# Shaping a nanobody against a DUF1828 domain

The starting design is a nanobody, a single antibody domain of 125 residues, and the model finds no convincing way to seat it on its target, a DUF1828 domain-containing protein from Bacillota. All structures and outcomes here are predictions rather than measurements, and real binding may differ.

Target sequence: MMELFAKRMTWELDNDKGLSCLFFEWEDGYFTLSRKTGADALRLEMNDPANGQLIDPDCFEYALDNTRFRLNIVRNNRKVLRYLEEHHINTELYGEIVLHYTPLSKPQLETLSAVVLRLFFGELLF

Starting nanobody: QVQLVESGGGSVQAGGSLRLSCAASGNTSSILAMGWFRQGPGKEREGVASIKISDGSTYYTDSVKGRFTISQDNAKNTIYLQMNSLKPEDTAMYFCAGWALEKDREGYYIPNLYWGRGTQVTVSS

The predicted pose of the binder on its target:
Amino acid sequence: MMELFAKRMTWELDNDKGLSCLFFEWEDGYFTLSRKTGADALRLEMNDPANGQLIDPDCFEYALDNTRFRLNIVRNNRKVLRYLEEHHINTELYGEIVLHYTPLSKPQLETLSAVVLRLFFGELLF
Amino acid sequence: QVQLVESGGGSVQAGGSLRLSCAASGNTSSILAMGWFRQGPGKEREGVASIKISDGSTYYTDSVKGRFTISQDNAKNTIYLQMNSLKPEDTAMYFCAGWALEKDREGYYIPNLYWGRGTQVTVSS
């Protein structure tokens, strides 16, 4: 499990390059979730572009509240386990992540939830 | 959990009007926004209109602006899509969608997207 404490969190939906992203940054590192419009997979990137991987969003469970976002790979699913092996997914890096952030207001939490839904389902309800 | 049920679909001639309804049931207090998507023959599903439940703010795709109006009746947990000046290109299966933020036993919020089964709208020339 990686516990990370973001100093800054930013996001974009459908920017001018056709990309939706969620970016967490701290003093000496970062974590990014991104998805191109129409793509079937998420790109996860931790601290270095060389760590970037495209991962099927169905591999993940996720939850959030006003102080943290939790993301973990579903390990009790045979299709997921097969996917992880076939695609050489770095489960030490992406297996379980807890991102802590400065407490969000209710409107900010609603906005973050919209970004998360776009990234994981590829659908926009706006 | 949330269930969404659409109604009001049908056939109409170009220039006509239809009103779609979508009733939500179950954990409706968790719903932050609702809206309409459509999928035409051989096309990808696209967003049409949405409404934020808390403040009533609305969004429309460009092709329906000025012709379609989304509205809500919070007492009935229902949204409506008033479709005026219908065109053959509006022919599609229309899906209601609900965007929910549901709290688990540990106090975390789980974002979920719920879909209705769809209602067919056919506009003939």

Residues are numbered sequentially along each chain, not by an antibody scheme. Each trial alters the best design so far, called the reference, and is compared with it.

## The CDR1 and CDR3 loops

Trial 1 combines L32I in CDR1 with Y108P in CDR3, and computed binding goes down. The first change moves the branch point of a hydrophobic side chain, while the second removes an aromatic ring and constrains the backbone. Neither design has a reliable pose, and the effects of the two changes cannot be separated.

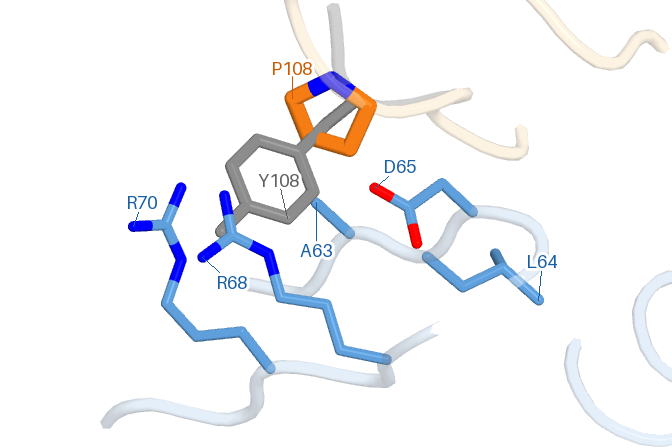
Y108P near target A63, L64, D65, R68 and R70, with the old side chain in gray, the new one in orange and target residues in blue. Each close-up shows one of several predicted models, with close polar atoms joined by dashes; the discussion ignores those that don't recur across predictions.

Trial 2 makes L101Y in CDR3, and the result is inferior by the score. Tyrosine is larger than leucine and adds a hydroxyl, but with the nanobody's placement still uncertain, no contact can be blamed.

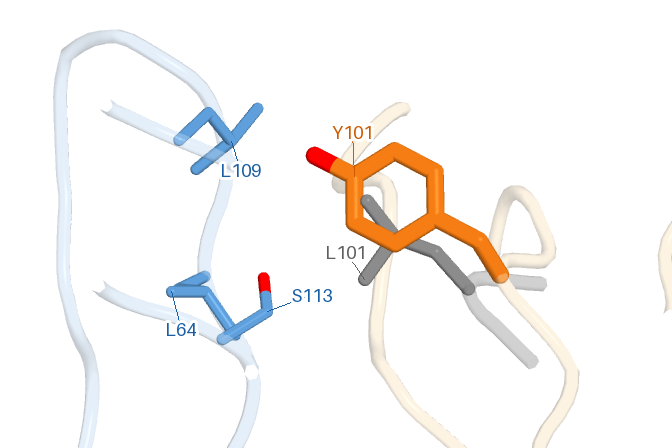
L101Y with target L64, L109 and S113.

In trial 3, G35R at the end of CDR1 comes out behind in the prediction. A long, charged side chain may be hard to accommodate where there was only a hydrogen, although there is no dependable pose to check this against.

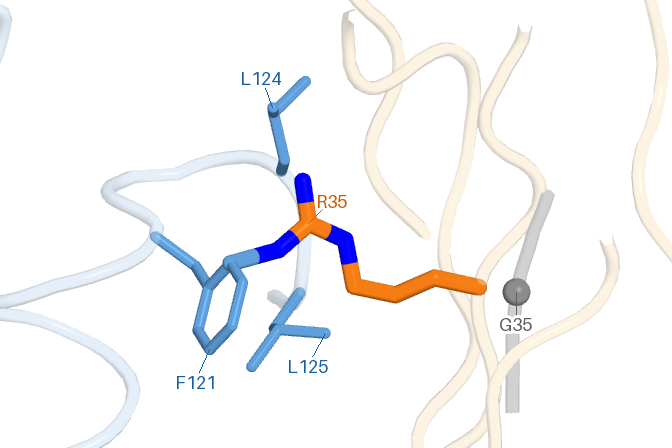
G35R with target F121, L124 and L125, the old binder overlaid on the new pose.

Trial 4 introduces P111V in CDR3, which is expected to give a weaker binder. Losing the proline ring frees the backbone and could make the loop less ordered, but the complex remains too uncertain to tell. The starting design is still the reference.

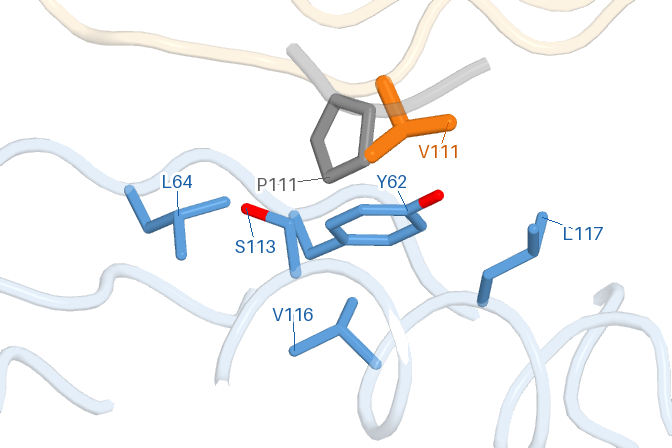
P111V with target Y62, L64, S113, V116 and L117.

With N112T in CDR3, trial 5 sends computed binding up. The nanobody now has a credible pose, in which its T112 just grazes L117 on a target helix. So light a contact hardly explains the gain; the branched threonine may instead favor a loop shape that fits the target. N112T is carried forward.

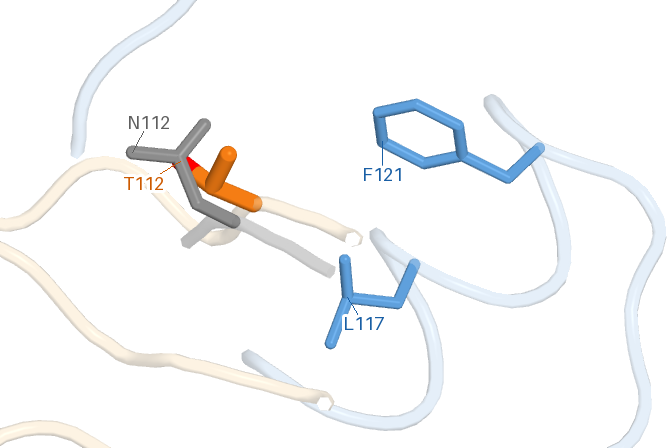
N112T with target L117 and F121.

## CDR3 along the target's strand and helix

Trial 6 makes Y108F, and the design is superior by the score. The nanobody's tyrosine lies against target L64, D65 and R68, forming a hydrogen bond to R68. Phenylalanine gives up that bond, keeps the packing and also reaches target A63. This suggests that the strand surface rewards the flat ring more than the hydroxyl. Even charged residues such as arginine offer carbon chains for a ring to rest on. F108 joins the reference.

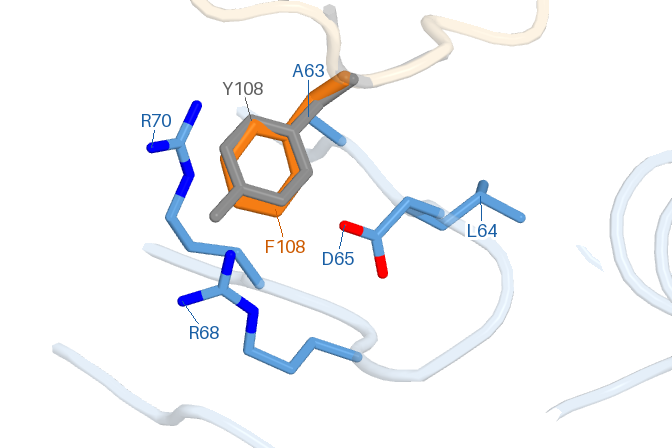
Y108F with target A63, L64, D65, R68 and R70.

Trial 7 pairs L101N with Y109Q and comes out ahead in the prediction. At nanobody position 101, leucine packs against target S113, whereas asparagine only brushes it. At position 109, glutamine does what tyrosine did, resting on target L109 while its backbone forms a hydrogen bond with the backbone of target L64. Such main-chain pairing can survive a change of side chain. The contacts do not explain the gain, and this trial alone cannot assign it to either change. Both are kept.

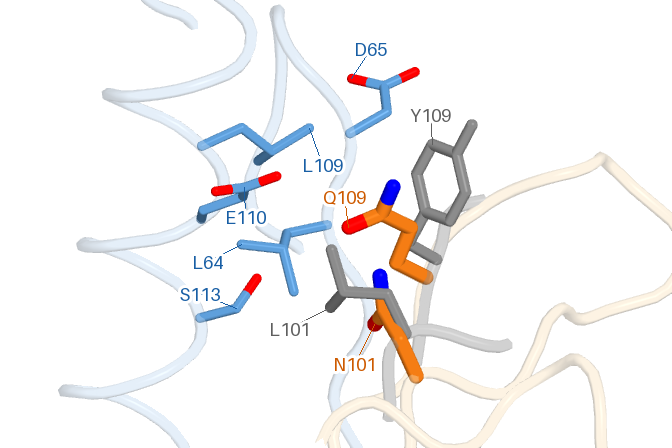
Y109Q and L101N with target L64, D65, L109, E110 and S113.

Trial 8 reverses one of the pair with N101L, and computed binding goes down sharply. The model can no longer place the nanobody with confidence. Asparagine therefore matters when position 109 is glutamine, despite its slight contact with target S113. Since tyrosine also fared poorly at 101, a small polar residue may suit the loop or its exposure to water better than a bulky one. N101 stays.

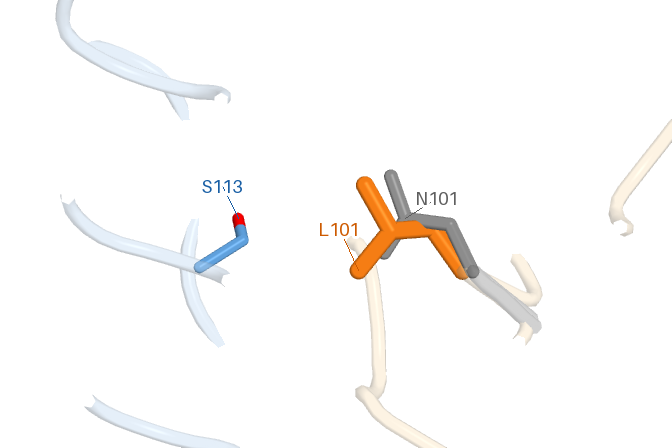
N101L with target S113.

In trial 9, F108T is expected to make a much weaker binder. In the reference, the phenylalanine spans target A63, L64, D65, R68 and now R70 as well; with threonine, the pose becomes unreliable. A short, branched side chain probably cannot cover so broad a patch.

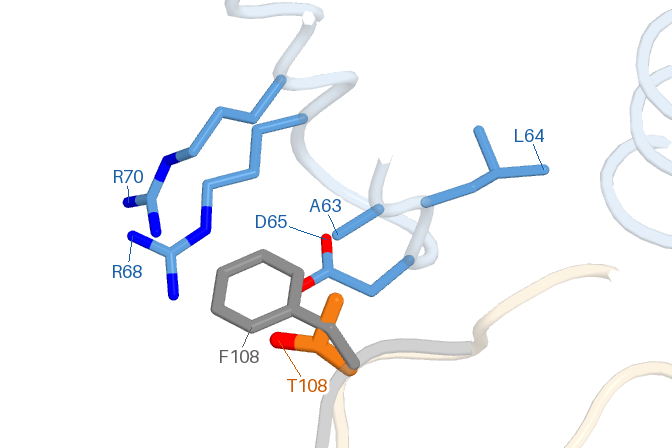
F108T with target A63, L64, D65, R68 and R70.

## CDR2 and CDR3 at opposite sides of the site

Trial 10 makes S50T in CDR2, and the design falls behind in the prediction. The nanobody's serine packs against L125, in the target's C-terminal tail, and forms a hydrogen bond to that residue's backbone. Threonine keeps both interactions, so no lost contact accounts for the result. Its extra methyl group may crowd a snug spot.

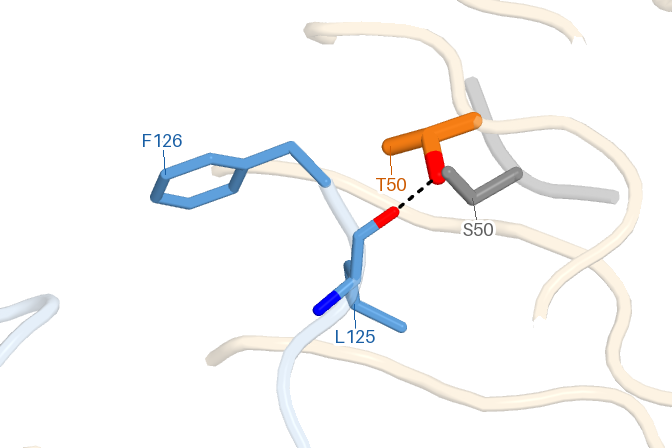
S50T with target L125 and F126.

Trial 11 places F108I in CDR3, which is far inferior by the score. The packing across the target's strand residues gives way to an uncertain pose, as it did with threonine. Isoleucine is strongly hydrophobic, so hydrophobicity alone appears insufficient here. The ring's flat shape and reach probably matter, and branching next to the backbone may fit badly.

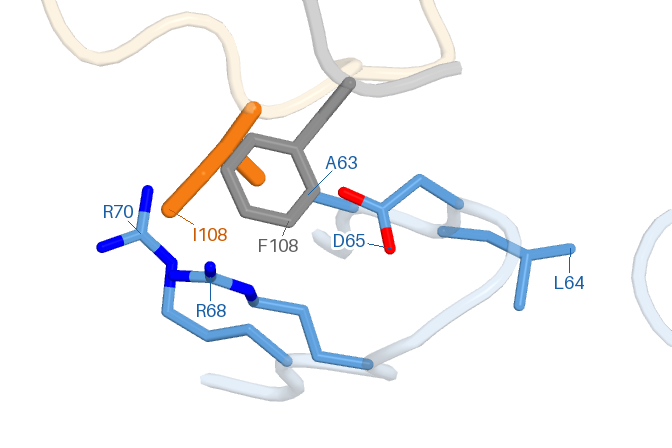
F108I with target A63, L64, D65, R68 and R70.

Computed binding drops steeply with S50L in trial 12. Leucine touches target L125 and F126 but cannot make serine's hydrogen bond. Elsewhere, nanobody F37 loses its packing on target L125, and nanobody K52 loses its packing on target F126. The larger side chain seems to displace the tail, gaining a local contact at its neighbors' expense. Together with the threonine result, this suggests that position 50 needs both small size and a hydroxyl. Serine is retained.

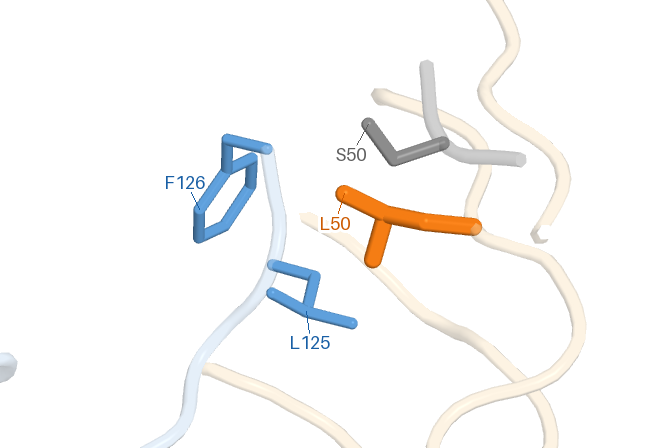
S50L with target L125 and F126.

## CDR3 positions 108 to 110

Trial 13 makes Q109I, and the design is expected to be a much stronger binder. Isoleucine preserves the backbone hydrogen bond with target L64 and the packing on target L109, and it adds packing against L64 itself. A hydrophobic side chain lodged between two leucines is a likely source of the gain. Isoleucine also favors an extended backbone, which may support pairing with the target's strand. This design becomes the reference.

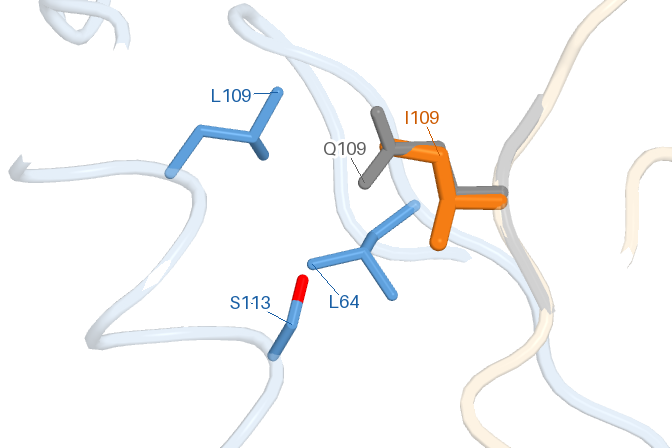
Q109I with target L64, L109 and S113.

In trial 14, F108S is inferior by the score. Serine forms a hydrogen bond to target R70 but gives up the ring's broad packing, and other contacts shift. Nanobody W99 gains packing on target L125, and nanobody E106 forms a salt bridge with target R68. Meanwhile, nanobody A33 loses contact with target L125, and nanobody L113 with target L117. The new interactions apparently do not repay the losses. The setback is milder than with threonine or isoleucine, but the reference has changed, and I109 may be helping to hold the pose.

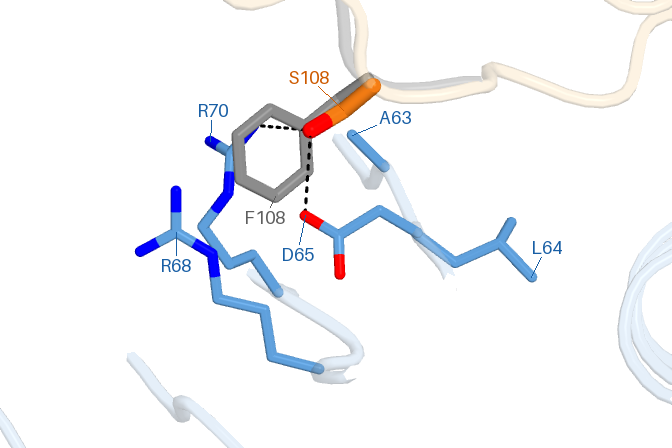
F108S with target A63, L64, D65, R68 and R70.

Trial 15 restores the original tyrosine with I109Y, and computed binding goes down. The backbone hydrogen bond and the contact with target L109 persist, but the packing on target L64 disappears. A new hydrogen bond from nanobody N101 to target S113 does not make up the difference. Tyrosine and glutamine both miss the L64 packing, which supports the idea that it underlies isoleucine's advantage.

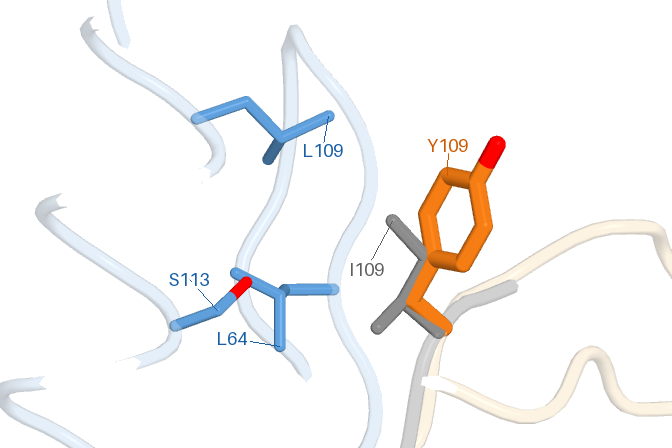
I109Y with target L64, L109 and S113.

Trial 16 shortens the neighboring residue with I110V, and predicted binding is about the same. Valine lies against target Y62 and A63 just as isoleucine does, so the extra carbon seems to contribute little. The reference keeps I110.

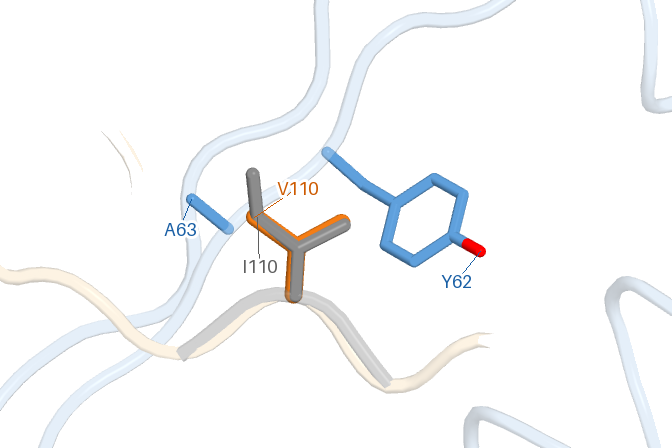
I110V with target Y62 and A63.

## The whole interface

The best design overall comes from trial 13 and differs from the start by L101N, Y108F, Y109I and N112T, all in CDR3. It has a confidently modelled interface and is expected to be a much stronger binder than the starting nanobody.

Final nanobody: QVQLVESGGGSVQAGGSLRLSCAASGNTSSILAMGWFRQGPGKEREGVASIKISDGSTYYTDSVKGRFTISQDNAKNTIYLQMNSLKPEDTAMYFCAGWANEKDREGFIIPTLYWGRGTQVTVSS

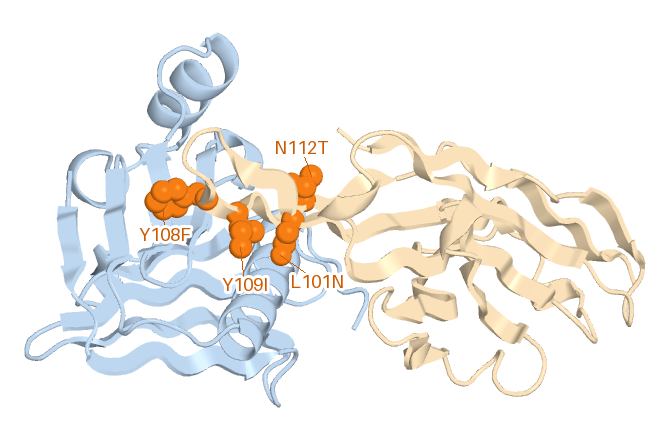
The final complex, with the target in pale blue, the nanobody in pale orange and the side chains that differ from the start as orange spheres.

The predictions favor a CDR3 that lies along the target's strand and reaches onto the adjacent helix. Nanobody position 108 does best with phenylalanine, covering target A63, L64, D65, R68 and R70. Position 109 does best with isoleucine, which pairs its backbone with target L64 and packs against both L64 and L109. Isoleucine and valine serve about equally at 110. Nanobody P111 bridges the strand and helix, with a backbone hydrogen bond to target Y62, while nanobody W99 and L113 add packing on the helix. Asparagine at 101 and threonine at 112 are favored despite their light contacts, perhaps through loop shape.

At the target's tail, the predictions favor serine at nanobody position 50, bonded to the backbone of target L125 and leaving room for nanobody A33, F37, K52 and Y59 to pack around L125 and F126. Salt bridges from nanobody R45 to target E123 and from nanobody E106 to target R70 complete the modelled interface, though neither position was varied.

The changes to avoid, by these predictions, are removing the ring at 108, enlarging the residue at 50, placing a bulky side chain at 101, and using tyrosine or glutamine in place of isoleucine at 109. G35R and P111V are also disfavored, although both were judged before the nanobody had a reliable pose.